The surface covered by the binder is a largely helical face of the La-type RNA-binding domain of LHP1, from Cryptococcus neoformans. Aromatic rings lie there among aliphatic, polar and charged side chains.

Target sequence: VPNLDPLRFYVLGQVEYYFSMQNLAMDFFLRQQMDSEGWIDIAMIASFNRIKSLTPETSIVRECMILSNYLEVREDKVRLSGAESHRWVLP

Starting antibody Fv: VH: QITLKESGPTLVKPTQTLTLTCTFSGFSLSTPGVEVSWIRQPPGKALEWLASILGPDLKINNPSLKSRLTVTKDTSKNQVVLTMTNMDPVDTATYYCARTKQLGRDNPGIDIWGQGTLVTVSS VL: DIQMTQSPSSLSTSVGDRVTITCRASQDISNYLAWYQQKPGKAPKLLIYAASSLASGVASRFSGSGSGTDFTFTISSLQPEDVATYFCQQYYSLPWTFGQGTKLEIK

A model of the two together, with the target as the first chain:
Amino acid sequence: VPNLDPLRFYVLGQVEYYFSMQNLAMDFFLRQQMDSEGWIDIAMIASFNRIKSLTPETSIVRECMILSNYLEVREDKVRLSGAESHRWVLP
Amino acid sequence: QITLKESGPTLVKPTQTLTLTCTFSGFSLSTPGVEVSWIRQPPGKALEWLASILGPDLKINNPSLKSRLTVTKDTSKNQVVLTMTNMDPVDTATYYCARTKQLGRDNPGIDIWGQGTLVTVSS
Amino acid sequence: DIQMTQSPSSLSTSVGDRVTITCRASQDISNYLAWYQQKPGKAPKLLIYAASSLASGVASRFSGSGSGTDFTFTISSLQPEDVATYFCQQYYSLPWTFGQGTKLEIK
Repeated sequence: VPNLDPLRFYVLGQVEYYFSMQNLAMDFFLRQQMDSEGWIDIAMIASFNRIKSLTPETSIVRECMILSNYLEVREDKVRLSGAESHRWVLP
Repeated sequence: QITLKESGPTLVKPTQTLTLTCTFSGFSLSTPGVEVSWIRQPPGKALEWLASILGPDLKINNPSLKSRLTVTKDTSKNQVVLTMTNMDPVDTATYYCARTKQLGRDNPGIDIWGQGTLVTVSS
Repeated sequence: DIQMTQSPSSLSTSVGDRVTITCRASQDISNYLAWYQQKPGKAPKLLIYAASSLASGVASRFSGSGSGTDFTFTISSLQPEDVATYFCQQYYSLPWTFGQGTKLEIK
């Protein structure tokens, strides 16, 4: 069982929700932020109101993303891992 | 039809602990993106946010009331419970439970409110 | 804490008139502001979120504008059923805070 404090646990769940099928099917703005390989700037995700209202530190958001089984982090960018990485990229 | 209903005592003596229950109908508390808040309105005064429970277990209390508040969620009963210790006459107010549902990245404010319950604190 | 100051505190006007209510935040809250309508004995009802977005099922005569610290709520043509108290609320940072309200009446 991870020793994740409640804030980090919530942030992890929230960022995974943004990248969930339920959200991406409706969230055209988020899909517009993806490059051709599915990458989005972590700072963009950290600027969303719900996340920003809980923490000003992008480093916390990055740490949470790294813990996800569904997300892949490289440098300052994030995307869905594996076979799903390009699924939601706009034409 | 989505509704929230507050239940609990309407009269409390100073120093006693208040326990209020919010029961949800027409949707499940386990629905992703659902957040529940407790908000009160003293007679003739502005609304005051008390506490929220977000996601599975993130509980956030208004710092001005910090240790007096406990919020718990029971998804099997579709209920959220507020406990507020050491009640004082200044805590007399109408108490509301309320819902925010995250729609993608959007936070559309508090979209559903319970009808409210007046709690009077007097000796 | 972010203070929300509304003006006027009360307003009396005629059916069909344009109503304007303002809300000022004590610091920049971007567009994270909502407007609620509260009728006597009833819970608040969400009208506007994100400063200018109309909530589902809300009549088009209601609108909001502004960003930063100064926000405006407008009823384009007052109807009898609009008699209520109107509140702004910021959700930029915790704790969430509300304006003191504007009581709207018909002459």

Every structure and outcome here is a computed prediction, and none has been measured in the laboratory. Numbering is sequential along each chain. Antibody residues are always labelled heavy or light, and all others belong to the target. Each step modifies the baseline, the best design so far.

The first step makes heavy Q102N/G104R in CDR-H3. The starting antibody has no reliable placement on the target, so neither old residue has assignable contacts. The pair scores below the baseline and is dropped. Placement remains uncertain, leaving no structural explanation.

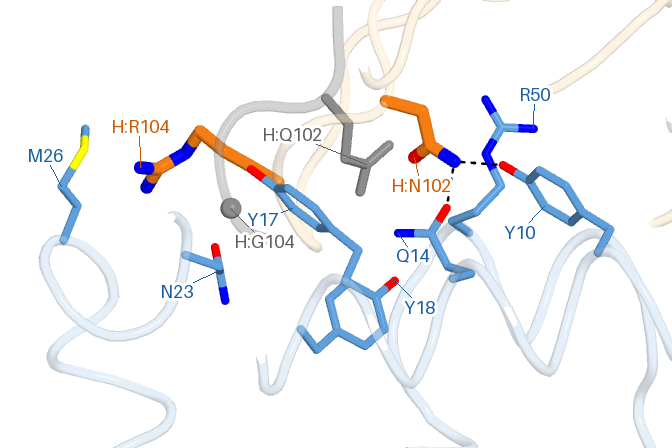
Heavy Q102N/G104R near target Gln14, Tyr17 and Tyr18, with old side chains gray, new ones orange and target residues blue. Here and below, any dashes link polar atoms that lie close in one sampled model; the description keeps to bonds found in a majority of the models.

Heavy G33Q adds a side chain to a CDR-H1 glycine, again without known partners. It scores slightly above the baseline and is kept. The antibody now takes a defined position, with heavy Gln33 lying against Tyr10, Gly13 and Gln14 and hydrogen bonding to Gln14 and the Tyr10 backbone. Gly13, lacking a side chain, probably lets the amide approach the helix closely.

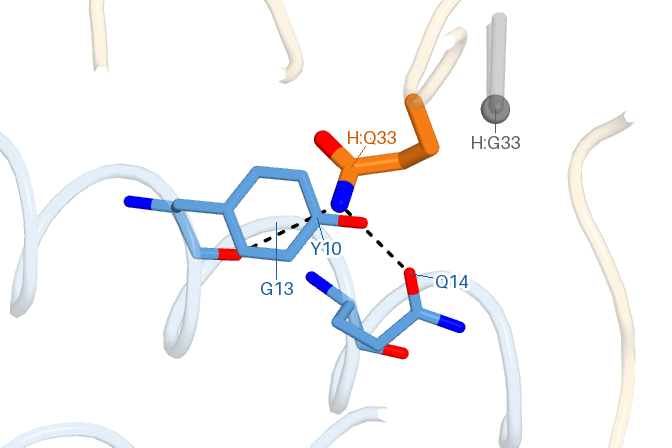
Heavy G33Q beside target Tyr10, Gly13 and Gln14, with the old binder laid onto the new pose.

In CDR-H2, heavy L58F replaces a leucine nestled among Pro6, Leu7, Tyr10 and Leu54. The change is predicted to be damaging, and the leucine stays. With phenylalanine the antibody can no longer be placed reliably, suggesting that a rigid ring fits this hydrophobic patch poorly.

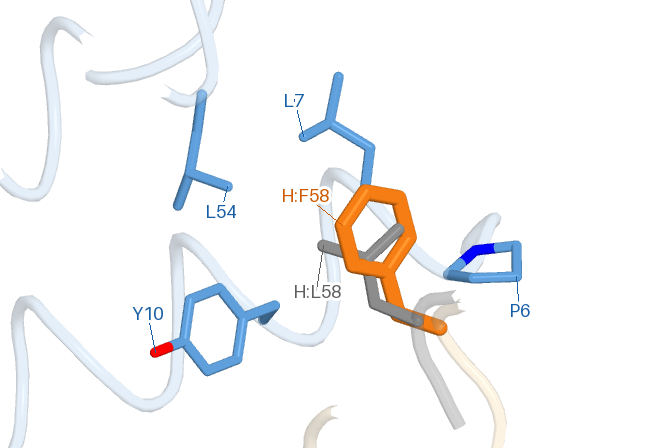
Heavy L58F with target Pro6, Leu7, Tyr10 and Leu54.

The next step combines heavy Q102E/N107Q with light A55F. Heavy Gln102 rests on Tyr17, heavy Asn107 grazes Asn49 and Arg50, and light Ala55 in CDR-L2 has no lasting contact. Scoring above the baseline, the set is carried forward. Heavy Glu102 forms a salt bridge with Arg50, while the other new residues find no steady partner. Charge pairing is a plausible cause, although this step cannot apportion credit.

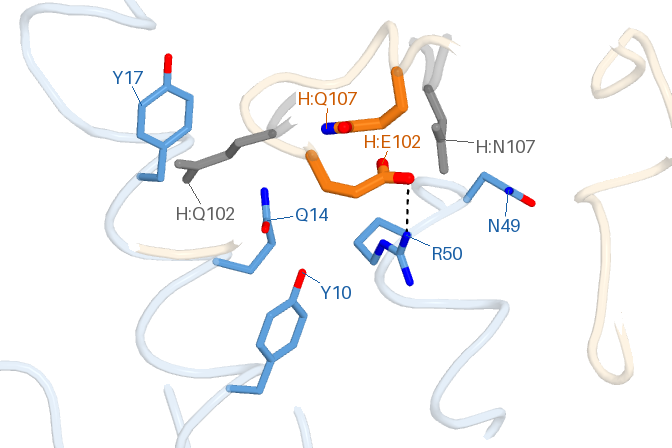
Heavy Q102E/N107Q near target Tyr17, Asn49 and Arg50.

Heavy G109A and light P95L alter CDR-H3 and CDR-L3 at positions without steady target contact. Together they score far above the baseline, and both are kept. Neither new residue engages the target, but the antibody shifts. Heavy Glu102 now hydrogen bonds to Gln14 and lies on Tyr17, and heavy Asp106 meets Phe48. Heavy Leu54 and heavy Leu58 leave target Leu54, and the heavy Leu103 backbone releases Gln14. Since glycine and proline strongly influence backbone geometry, either change may act by reshaping its loop.

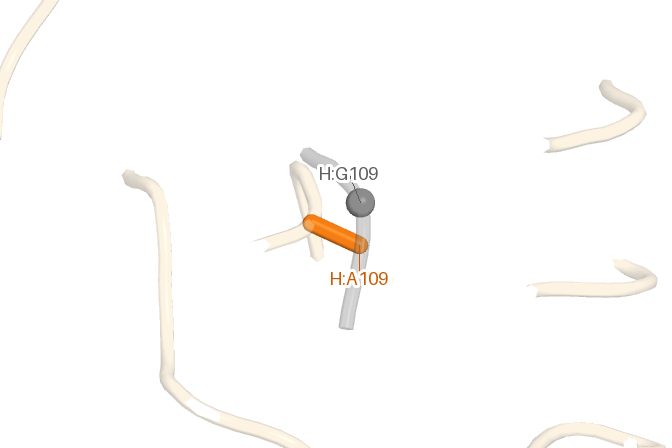
Heavy G109A, with the old binder laid onto the new pose and no target residue near enough to draw.

Light Y92H exchanges a CDR-L3 tyrosine that leans on Asn49 and bonds to it through its own backbone. The change is predicted to be tolerated but brings no gain, so the baseline stands. Histidine keeps the hydrogen bond and loses the packing, which suggests that the tyrosine ring is dispensable.

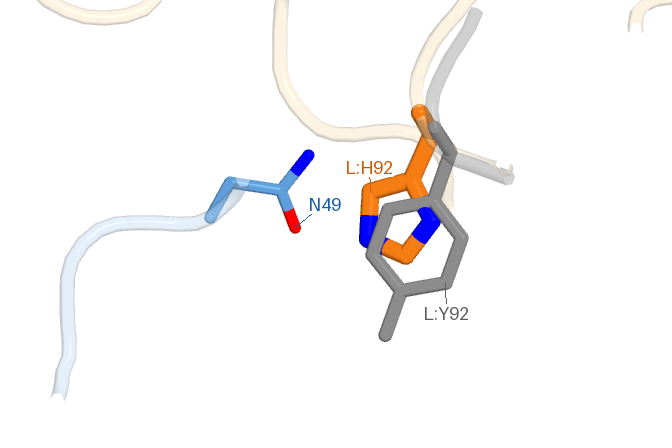
Light Y92H beside target Asn49.

Heavy Q33G/E102Q with light F55A restores three starting residues. Heavy Gln33 touches Tyr10, Gly13 and Gln14, heavy Glu102 touches Gln14 and Tyr17, and light Phe55 has no steady partner. This variant scores below the baseline and is set aside. Glycine gives up the helix contacts, whereas heavy Gln102 keeps those of the glutamate. Lost packing, lost charge or both may outweigh the hydrogen bonds gained elsewhere.

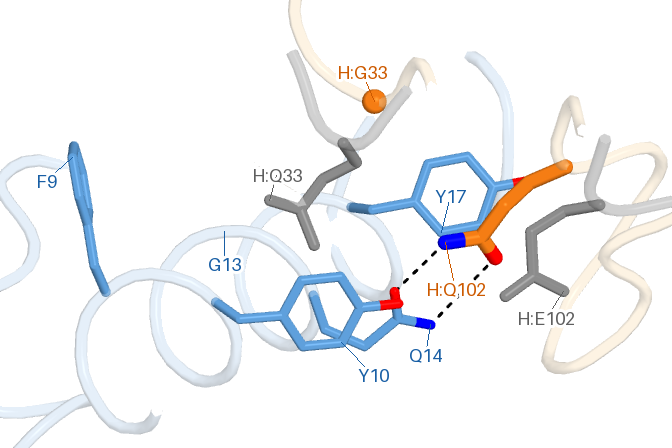
Heavy Q33G/E102Q with target Tyr10, Gly13, Gln14 and Tyr17.

Heavy D57Y/L58E changes adjacent CDR-H2 residues: the aspartate brushes Pro6, and the leucine covers Pro6, Leu7 and Tyr10. The pair is predicted to be severely damaging and is discarded. Heavy Tyr57 reaches Pro6 and Phe9, and heavy Glu58 bonds to the Leu7 backbone, but heavy Gln33 loses Tyr10 and Gly13. A charge on the hydrophobic patch may be costly, or the added ring may displace the antibody.

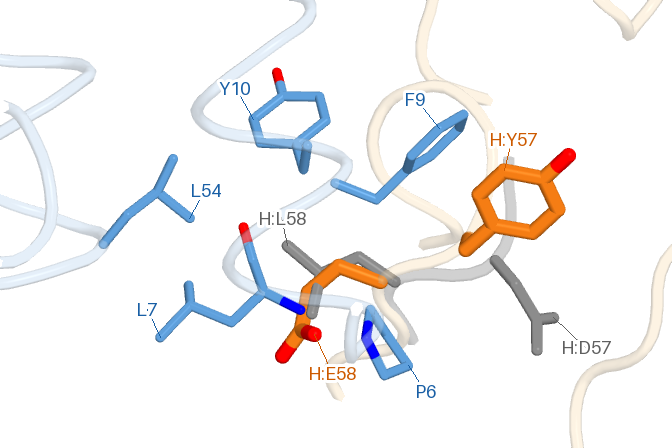
Heavy D57Y/L58E against target Pro6, Leu7, Phe9 and Tyr10.

Heavy D106M removes a CDR-H3 aspartate that contacts Phe48 and Asn49 and hydrogen bonds to the backbone of Asn49 and Arg50. It scores about level with the baseline and is not adopted. Methionine makes no lasting contact, but heavy Gln107 now bonds to Asn49 and the Arg50 backbone, apparently compensating for its neighbour.

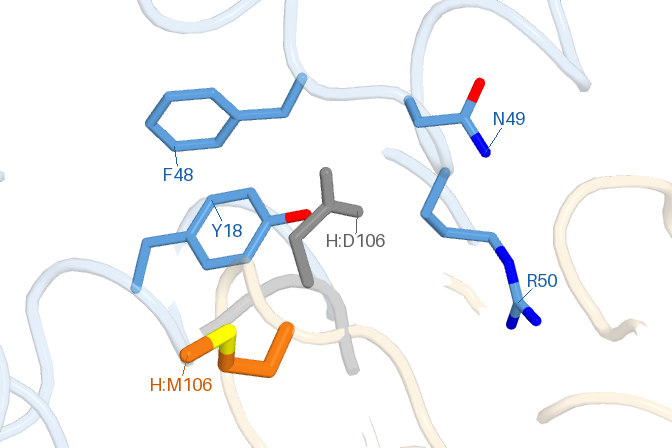
Heavy D106M near target Phe48, Asn49 and Arg50.

Heavy D57F/D106Q replaces both the aspartate beside Pro6 and the one on Phe48, Asn49 and Arg50. The result scores far below the baseline and is dropped. Heavy Phe57 lies on Pro6 and Phe9, while heavy Gln106 retains only Phe48. Heavy Arg105 loses its salt bridge with Asp27, and heavy Glu102 its bond to Gln14. An aromatic residue at heavy position 57 has now accompanied two large losses, making it a suspect, though neither step isolates it.

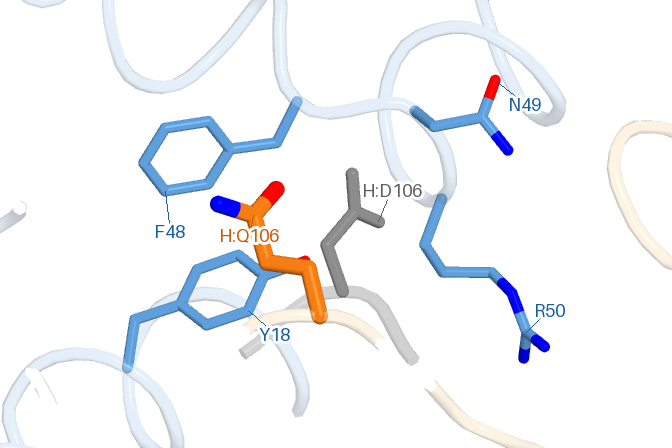
Heavy D106Q with target Tyr18, Phe48, Asn49 and Arg50.

Heavy G104L substitutes a CDR-H3 glycine that has no steady contact. It is predicted to be slightly advantageous and joins the baseline. Leucine also lacks a consistent partner, so the contacts do not explain the gain.

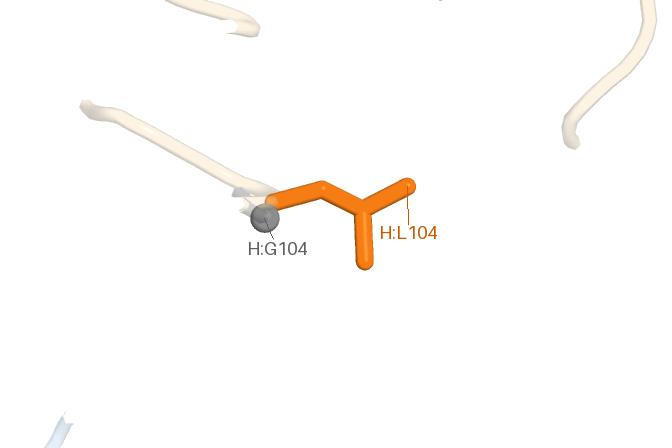
Heavy G104L, with no target residue close enough to draw.

Heavy P108Y comes together with light F55H/Y92D. The CDR-H3 proline sits against Arg50, light Phe55 has no stable contact, and light Tyr92 touches Asn49. The combination scores below the baseline and is not kept. Heavy Tyr108 retains Arg50 and adds a hydrogen bond to Gln14, light His55 stays unengaged, and light Asp92 keeps only the backbone bond. The cause is unclear, but added hydrogen bonds evidently do not guarantee improvement.

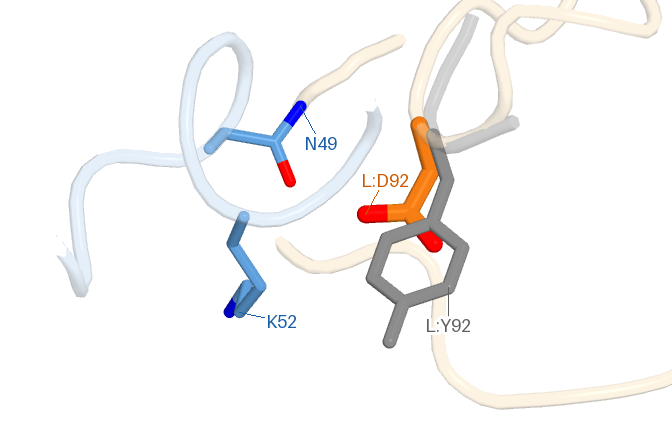
Light Y92D near target Asn49 and Lys52.

Heavy E102L puts a hydrocarbon in place of the glutamate that bonds to Gln14 and rests on Tyr17. Predicted to be strongly damaging, it is rejected. Leucine keeps Tyr17 but loses the hydrogen bond, and heavy Asp106 comes away from Phe48 and Asn49. The carboxylate may therefore help position the wider loop.

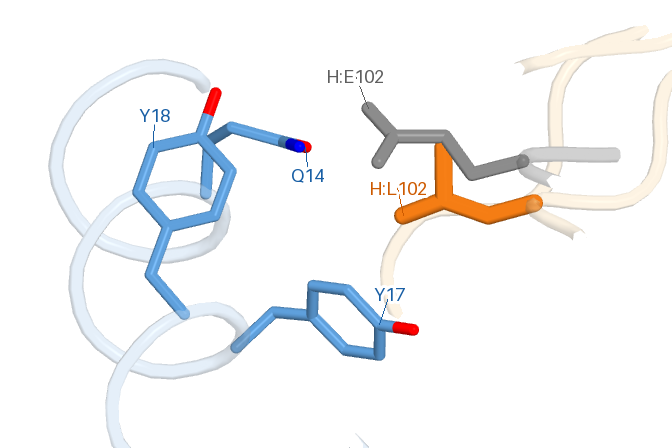
Heavy E102L with target Gln14, Tyr17 and Tyr18.

Heavy E102Q, on its own, turns the same partner of Gln14 and Tyr17 into a neutral amide. It scores below the baseline, so glutamate stays. The Tyr17 contact survives, but the Gln14 bond does not. Glutamine did make that bond in the earlier triple reversion, so glutamate's advantage probably lies in its charge, perhaps as a stronger acceptor or as a complement to nearby Arg50.

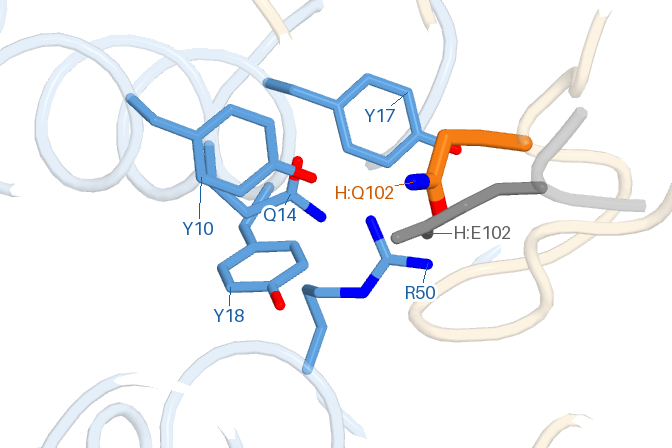
Heavy E102Q with target Gln14, Tyr17 and Arg50.

The best design carries heavy G33Q/Q102E/G104L/N107Q/G109A and light A55F/P95L. It scores far above the start, and its interface is predicted with confidence.

Final sequence: VH: QITLKESGPTLVKPTQTLTLTCTFSGFSLSTPQVEVSWIRQPPGKALEWLASILGPDLKINNPSLKSRLTVTKDTSKNQVVLTMTNMDPVDTATYYCARTKELLRDQPAIDIWGQGTLVTVSS VL: DIQMTQSPSSLSTSVGDRVTITCRASQDISNYLAWYQQKPGKAPKLLIYAASSLFSGVASRFSGSGSGTDFTFTISSLQPEDVATYFCQQYYSLLWTFGQGTKLEIK

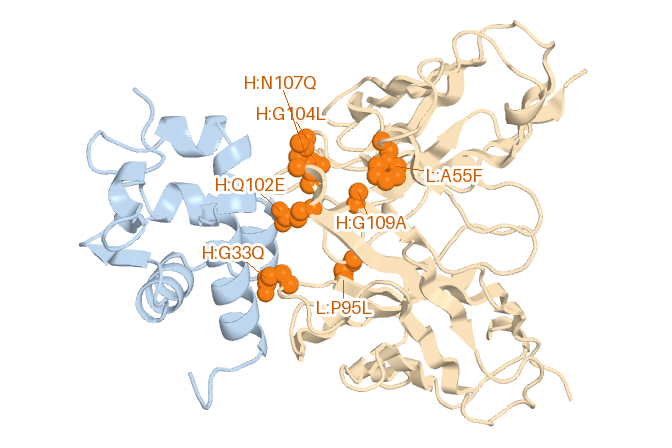
The final complex, with the target pale blue, the binder pale orange and side chains that differ from the start as orange spheres.

Against this target, the predictions favor polar side chains around Gln14: glutamine at heavy 33 and, especially, glutamate at heavy 102. They favor leucine at heavy 58 on the patch formed by Pro6, Leu7, Tyr10 and Leu54. Heavy Ala109 and light Leu95 are favored as a pair, apparently acting indirectly. Salt bridges from heavy Glu35 to Arg50 and from heavy Arg105 to Asp27 also support the modelled interface, though neither position is varied. Heavy 106 tolerates methionine and light 92 histidine. The predictions argue against a neutral residue at heavy 102 or phenylalanine at heavy 58 and, less certainly, against a negative charge at heavy 58 or an aromatic ring at heavy 57.